# Minibinder mutations against an L,D-TPase catalytic domain-containing protein

The target is an L,D-TPase catalytic domain-containing protein from Alphaproteobacteria.

Target sequence: MLTEDAAMATNVSSLFYASVLAAASTVAVWFQTSTSSAATEIASHILVDKSDRRLSLMQGQTILATFPIALGGAPEGHKSEEGDQRTPEGRYRIDWRNDKSAYHLSLHISYPDAADIARAEASGKNPGGMIMIHGQRNYLGWLAYLTQRFDWTDGCIAVTNADMDIIWNSVPDGTPIEITP

Starting binder sequence: MSEAEELMERFVRELDEKFGELPTPEQYEELIELGEQLIANRGNPRAMNKYLDKIQKVMKKVVQ

Co-folded model of the target and the binder:
């Protein structure tokens, strides 16, 4: 599935590089070398800082990339039940993914864990689930300039489609994720 | 030009450039109305999500 955001980002990047290459003929050799080396950094873990609205891809202690995010509509506090619009806090893993997502691409976060389930059940509640890192609604990726200005999800972590493409390619299943207040 | 009309111009540009489709006059009027509602409800996530869902449905119909 091709996305509008990825296509637009690719077009702008290609235009800039083509212009630079036309201005300096000797740069063409360096450009080819640079593009082959930039493609495949794999994160060892993900850090999500809810208060700063940031998701960072880490490789050991090195920050590979940092992205602005949107959270659930009730952004403070750990998710405790289905429908509370909270984004989970704690340590989880990316345990599966969906390339046919209604939100461009989705990575599933392993909420609820056993402790989350026990806590919800002690209160007679369903803990909820299906907490993802995902992009924007299909057909509406270009609206990210509006939607990413507020916490619009039901508890998921949302990014632009361009940022989701980077995350998707850098994060294998099993990758740890830590989500802090 | 209203913010909703600016939004609609971007919708039409996006549809034309990426899908080669244009909305019908009825779809155009619907997108303007939904865009107005989206903007009027800025900062209310539940309301904005309702209008985003409706906008997405119109967009799907245009590209079919």
């Amino acid at each position: 599935m091709l996305t509008e955001d990825a296509a637009m980002a690719t077009n702008v990047s290609s235009l800039f590089y083509a212009s630079v290459l036309a201005a300096a003929s000797t740069v063409a050799v360096w450009f080819q070398t640079s593009t082959s080396s930039a493609a495949t950094e794999i994160a060892s873990h993900i850090l999500v800082d809810k208060s700063d609205r940031r998701l960072s891809l880490m490789q050991g202690q090195t920050i590979l990339a940092t992205f602005p995010i949107a959270l659930g509509g009730a952004p403070e506090g750990h998710k405790s039940e289905e429908g509370d619009q909270r984004t989970p806090e704690g340590r989880y893993r990316i345990d599966w993914r969906n390339d046919k997502s209604a939100y461009h691409l989705s990575l599933h976060i392993s909420y609820p864990d056993a402790a989350d389930i026990a806590r919800a059940e002690a209160s007679g509640k369903n803990p909820g689930g299906m907490i993802m890192i995902h992009g924007q609604r299909n057909y509406l990726g270009w609206l990210a300039y509006l939607t990413q200005r507020f916490d619009w999800t039901d508890g998921c972590i949302a990014v632009t489609n361009a940022d989701m493409d980077i995350i998707w390619n850098s994060v294998p299943d099993g990758t740890p994720i830590e989500i802090t207040p | 030009m209203s913010e909703a009309e600016e939004l609609m111009e971007r919708f039409v540009r996006e549809l034309d450039e990426k899908f080669g489709e244009l909305p019908t006059p009825e779809q155009y009027e619907e997108l303007i109305e939904l865009g107005e509602q989206l903007i009027a409800n800025r900062g209310n996530p539940r309301a904005m999500n309702k209008y985003l869902d409706k906008i997405q449905k119109v967009m799907k119909k245009v590209v079919q």

All structures and changes in binding described here are computed predictions, and none has been confirmed by measurement.

## Asn49Leu + Gln56Val

Both positions lie on binder helix 3. Asn49 hydrogen-bonds to the target's Arg137 and Trp152 backbone, while Gln56 bonds to the target's Asn138 backbone and rests on Leu140.

The pair is a predicted loss for binding, so the starting design stays. Leu49 lies against the target's Trp152, and Val56 against Arg137, Tyr139 and Leu140. Neither side chain can hydrogen-bond, and nonpolar contact probably fails to repay the lost bonds.

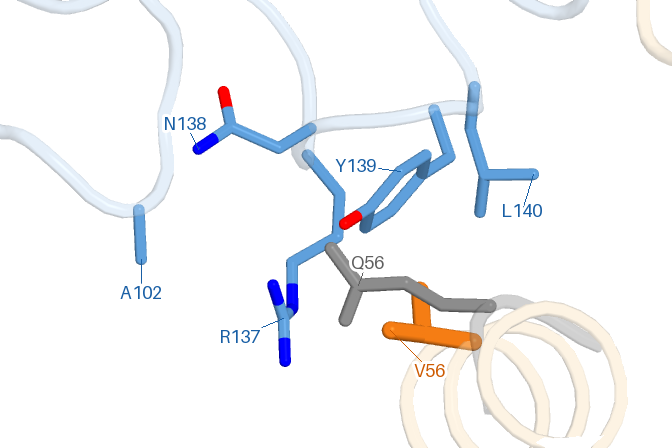
Gln56Val near target residues Arg137, Asn138, Tyr139 and Leu140, with the old side chain gray, the new one orange and the target's residues blue. Throughout, dashed lines are the polar contacts of just the one model drawn; the text follows the consensus of the predictions, so the two can differ.

## Met59Lys + Val63Leu

Near the end of binder helix 3, Met59 touches the target's Tyr139 and Leu140, and Val63 also meets Tyr139.

Carrying these mutations, the binder is expected to attach far less firmly, and they are dropped. No reliable bound arrangement emerges, so new contacts cannot be described. Putting a charge against a hydrophobic patch is a plausible cause, though the larger leucine may contribute.

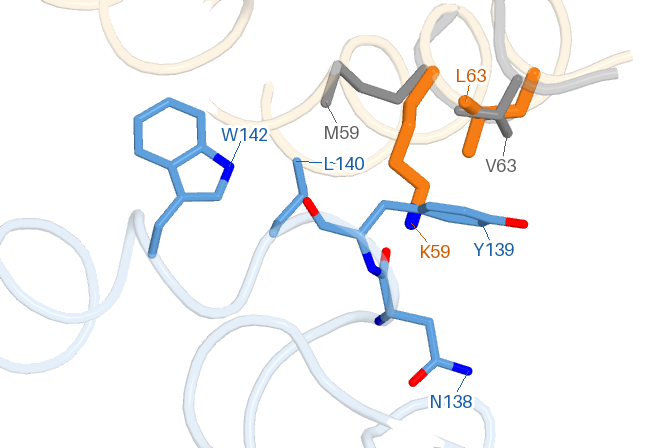
Met59Lys + Val63Leu laid onto the earlier design's pose, beside target residues Tyr139, Leu140 and Trp142.

## Phe11Lys

Phe11, on binder helix 1, rests against the target's Trp142.

The predicted verdict is beneficial, and this mutant becomes the best design so far. Lys11 still contacts the tryptophan, and the binder's Met8 joins it, while the binder's Arg10 and Glu14 leave target Tyr145 and Trp142, respectively. Lysine's long chain can lie along an aromatic ring, but these contacts do not clearly explain the gain.

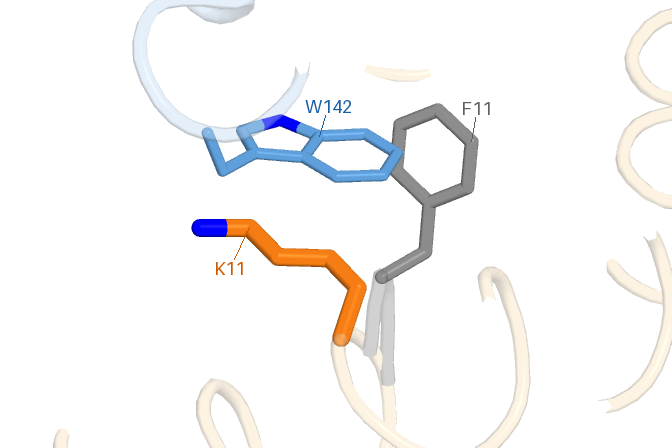
Phe11Lys beside target Trp142, with the old binder laid onto the new pose.

## Gln56Glu

The binder's Gln56 now touches the target's Arg137 and Leu140, and still hydrogen-bonds to the Asn138 backbone.

Following this mutation, the target is predicted to be bound worse than by the best design so far, so glutamine stays. The binder shifts, and Glu56 forms a salt bridge with target Arg137 while remaining on Leu140. The backbone hydrogen bond disappears, and in this setting the salt bridge apparently does not compensate.

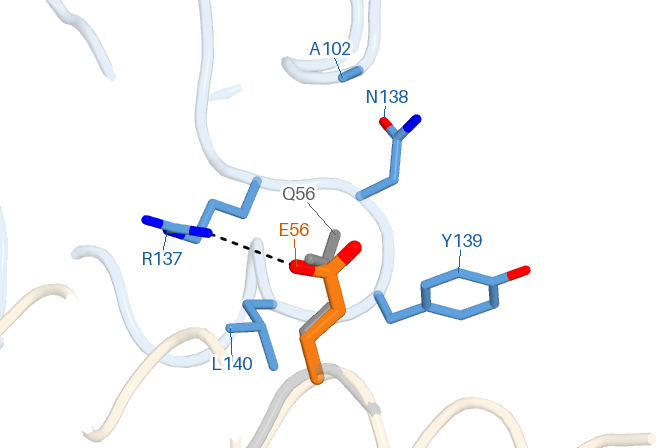
Gln56Glu with target residues Arg137, Asn138, Tyr139 and Leu140.

## Gly43Tyr + Met48Phe

Gly43, in the loop before binder helix 3, only grazes the target's Phe150. Met48, on that helix, sits against the same ring.

The pair is a predicted gain for binding and is carried forward. Tyr43 meets target Phe150, and Phe48 reaches Thr147, Phe150 and Trp152. The larger rings probably cover this aromatic patch more fully, although neither can be credited alone. The binder also repositions: Tyr28 and Leu31 on its helix 2 reach target Val20, while its Leu7 leaves target Trp142, Leu143 and Tyr145.

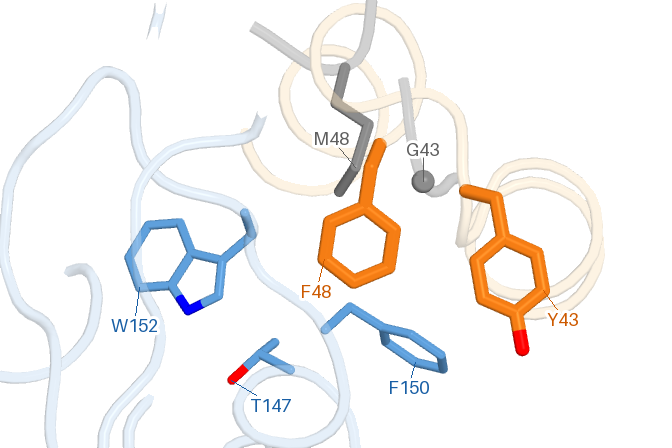
Gly43Tyr + Met48Phe with target residues Thr147, Phe150 and Trp152.

## Phe19His + Glu36Ile + Arg46Gln

The binder's Phe19 (helix 1) and Arg46 (helix 3) have no lasting target contact at this stage. Its Glu36 (helix 2) just brushes the target's Ser13.

With these mutations, the binder is expected to attach less firmly, so they are set aside. The binder moves, but none of the new residues holds a steady contact, leaving the loss unexplained.

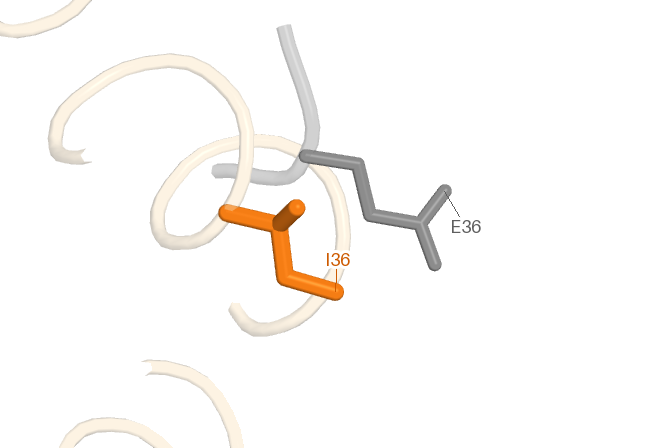
Glu36Ile, with the old binder laid onto the new pose and no target residue close enough to draw.

## Gly35Glu + Tyr43Phe + Lys60His

Gly35, on binder helix 2, lightly touches the target's Phe16. The binder's Tyr43 and Lys60 lie against target Phe150 and Tyr139, respectively.

The computed verdict is strongly detrimental, and the mutant is discarded. Glu35 hydrogen-bonds to target Tyr145 and His60 stays on Tyr139, but Phe43 loses its contact. The binder's Tyr28 and Leu31 also leave target Val20. Adding a side chain where glycine approached the target may displace helix 2, though the three effects cannot be separated.

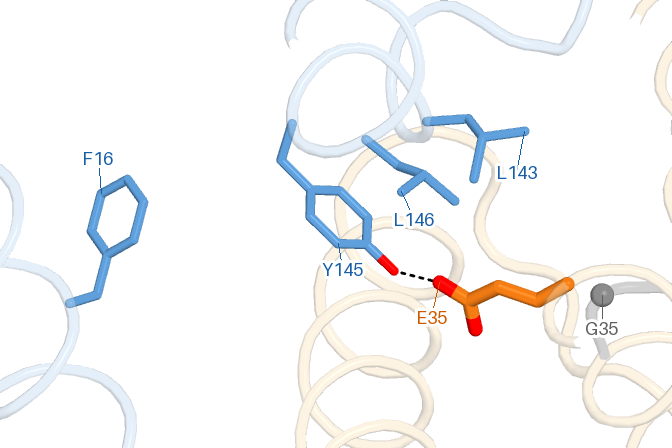
Gly35Glu among target residues Phe16, Leu143, Tyr145 and Leu146.

## Asn49His

The binder's Asn49 hydrogen-bonds to the target's Arg137 and to the backbone of Trp152.

After this mutation, the target is predicted to be bound far worse than by the best design so far, so asparagine stays. His49 keeps both bonding partners and adds packing against target Trp152. However, the binder shifts, and its Tyr28 and Leu31 lose their target contacts. The bulkier ring may fit only by moving the whole binder, so preserved hydrogen bonds need not mean preserved predicted affinity.

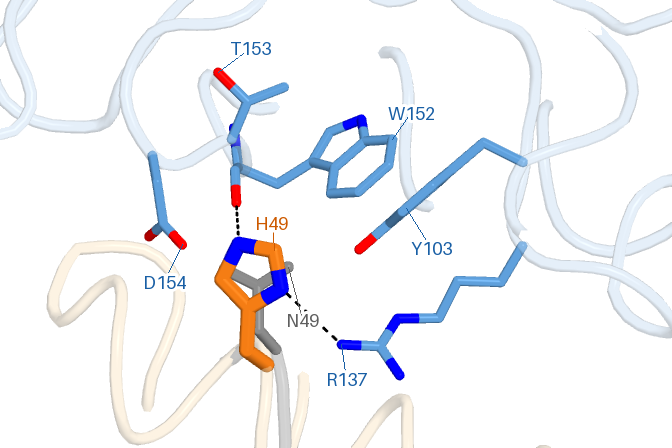
Asn49His with target residues including Arg137, Trp152 and Thr153.

## Pro45Ala

Pro45, at the start of binder helix 3, touches the target's Gly73.

The mutation is predicted to be about binding-neutral and is not kept. The binder shifts, and its Ala45 and Leu52 both meet target Trp152. One small contact seems to replace another, suggesting that proline's ring is dispensable here.

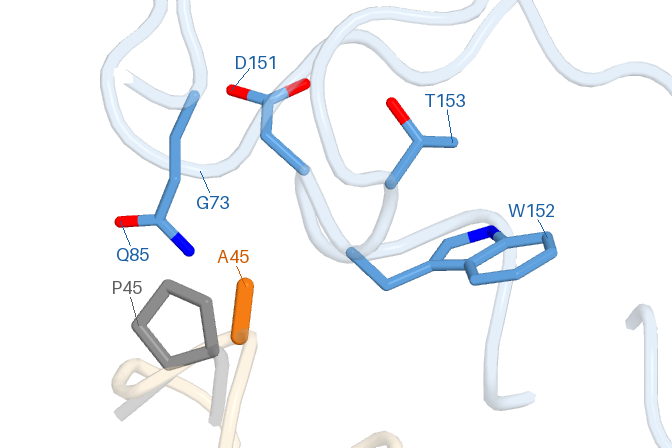
Pro45Ala near target residues Gly73, Gln85 and Trp152.

## Met1Leu + Arg46His + Ile55Ala

The binder's terminal Met1 and its Arg46 make no persistent target contact. Ile55, on helix 3, rests on the target's Phe16.

Carrying all three mutations, the binder is expected to attach less firmly, and they are dropped. Leu1 stays free, His46 hydrogen-bonds to target Gln85, and Ala55 touches target Leu140. The binder moves, and its Tyr28 and Leu31 again come away. Shortening isoleucine may remove useful hydrophobic support, but this mutant does not isolate that effect.

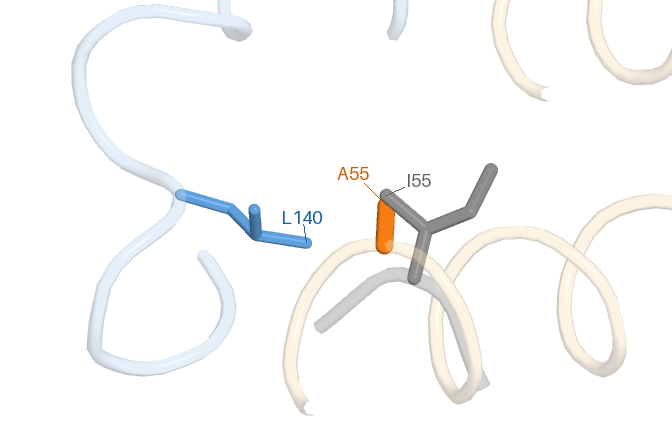
Ile55Ala beside target Leu140, with the old binder laid onto the new pose.

## Glu14Asn + Leu31Ser + Gln56Asn

The binder's Glu14 currently has no steady target partner, while its Leu31 touches target Val20. Its Gln56 lies against target Arg137 and Leu140 and bonds to the Asn138 backbone.

The predicted verdict is strongly detrimental, so none is kept. The mutant has no dependable modelled position on the target. Serine gives up hydrophobic surface and asparagine has less reach than glutamine, but these explanations remain conjecture.

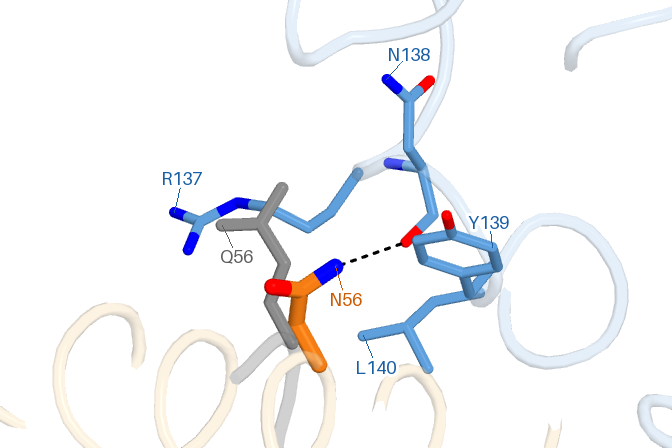
Gln56Asn with target residues Arg137, Asn138, Tyr139 and Leu140.

## Glu29Lys

Glu29, on binder helix 2, makes no sustained contact with the target.

Following the mutation, the target is predicted to be bound about as well as by the best design so far, which stays unchanged. Lys29 also finds no partner, probably explaining why reversing the charge matters so little.

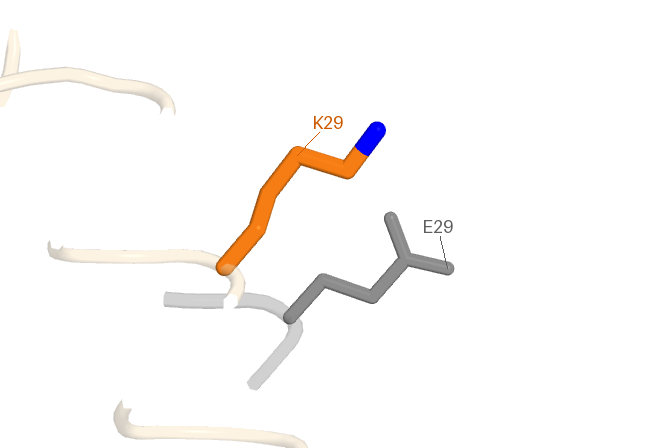
Glu29Lys, with no target residue near enough to be drawn.

## Lys11Phe + Tyr28Arg + Gln56Glu

The binder's Lys11 no longer holds a steady contact, and its Tyr28 lies against target Tyr17, Val20 and Leu21. Its Gln56 still touches target Arg137 and Leu140 and bonds to the Asn138 backbone.

The combination is a large predicted gain for binding and becomes the best design so far. Phe11 nestles against target Trp142 and Leu143 and makes a backbone hydrogen bond to Tyr145, while the binder's Leu7 engages target Tyr145 and Arg149. Glu56 forms a salt bridge with target Arg137. Arg28 has no steady partner, and the binder's Leu31 and Ile32 leave target Val20 and Tyr17.

The binder seems to trade these helix 2 contacts for a better seat for helix 1. No single mutation earns the credit: Phe11 and Glu56 each fared worse than the alternative earlier, so their value probably depends on the surrounding design.

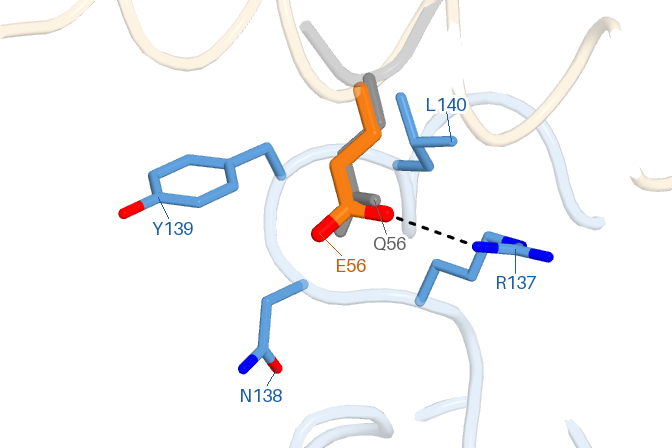
Gln56Glu beside target residues Arg137, Asn138, Tyr139 and Leu140.

## Glu56Ala + Lys60Ala

The binder's Glu56 pairs with target Arg137 and touches Leu140, while its Lys60 rests on target Tyr139.

With both alanines, the binder is expected to attach about equally firmly, and they are not adopted. Ala56 still touches target Arg137 and Leu140, and Ala60 still meets Tyr139. The salt bridge is gone, which suggests it is not essential.

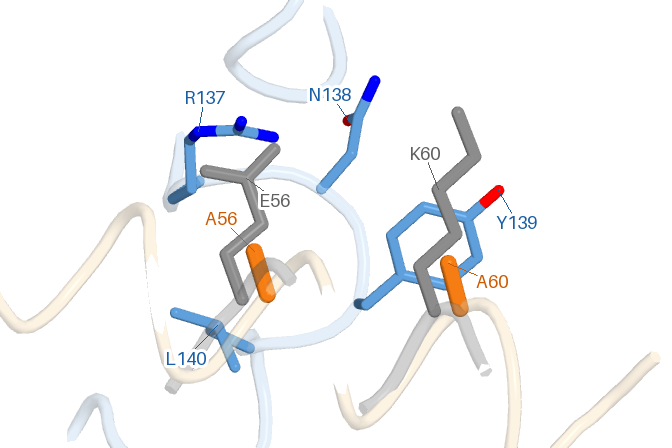
Glu56Ala + Lys60Ala with target residues Arg137, Tyr139 and Leu140.

## Glu14Gly + Pro45Met

The binder's Glu14 now lies against target Trp142 and Tyr145, and its Pro45 touches target Gly73.

The predicted verdict is inconsequential, and the pair is not kept. Gly14 only skims target Trp142, while Met45 reaches Phe150 and Trp152. The binder's Arg10 also approaches the like-charged target Arg149. Gains and losses may cancel, or both positions may simply be tolerant.

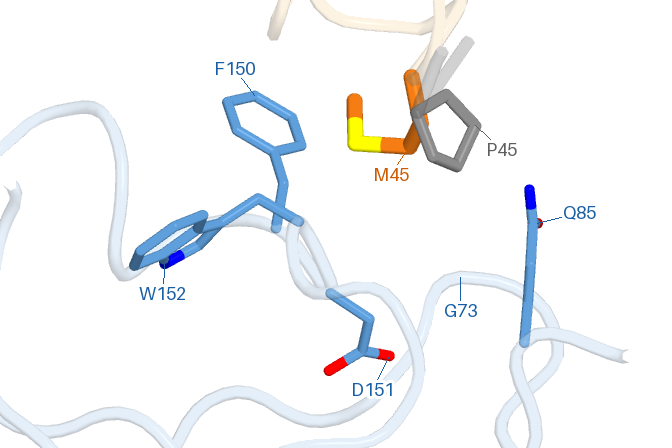
Pro45Met near target residues Gly73, Phe150 and Trp152.

## The final design and what the target favors

The best design overall carries Tyr28Arg + Gly43Tyr + Met48Phe + Gln56Glu, with Phe11 restored. It is predicted to bind far better than the start, through a confidently modelled interface.

Final binder sequence: MSEAEELMERFVRELDEKFGELPTPEQREELIELGEQLIANRYNPRAFNKYLDKIEKVMKKVVQ

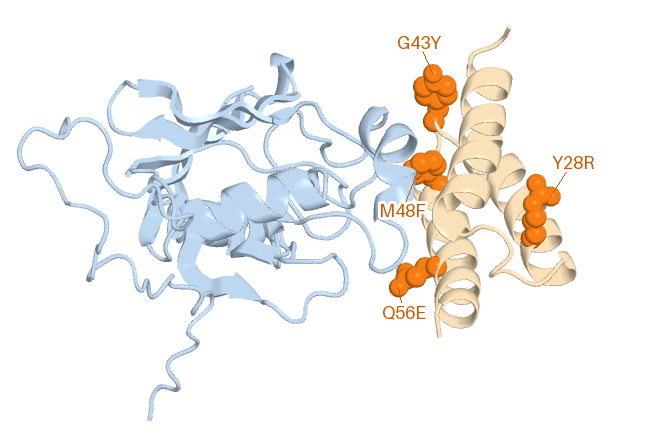
The whole final complex, with the target pale blue, the binder pale orange and the side chains that differ from the start as orange spheres.

The predictions favor broad hydrophobic coverage of the target's Trp142 to Trp152 stretch. The binder's Leu7 and Phe11 meet target Tyr145, with Phe11 also covering Trp142, although the preference at position 11 depends on context. The binder's Leu38 and Ile39 cover target Leu146. Aromatics at binder positions 43 and 48 are favored as a pair, with Tyr43 on target Phe150 and Phe48 on Leu146, Thr147 and Trp152.

On binder helix 3, the predictions favor a compact, polar Asn49 bonding to target Arg137 and the Trp152 backbone, with Asp53 supplying a salt bridge to that arginine. They also favor keeping the nonpolar Met59 and Val63 by target Leu140 and Tyr139. Binder positions 29 and 45 appear tolerant, as do 56 and 60 when changed together to alanine in the final design.

The clearest change to avoid is histidine at binder position 49. Lysine at 59, glutamate at 35, serine at 31 and alanine at 55 also deserve caution, though each was predicted to weaken binding only in combination with other mutations.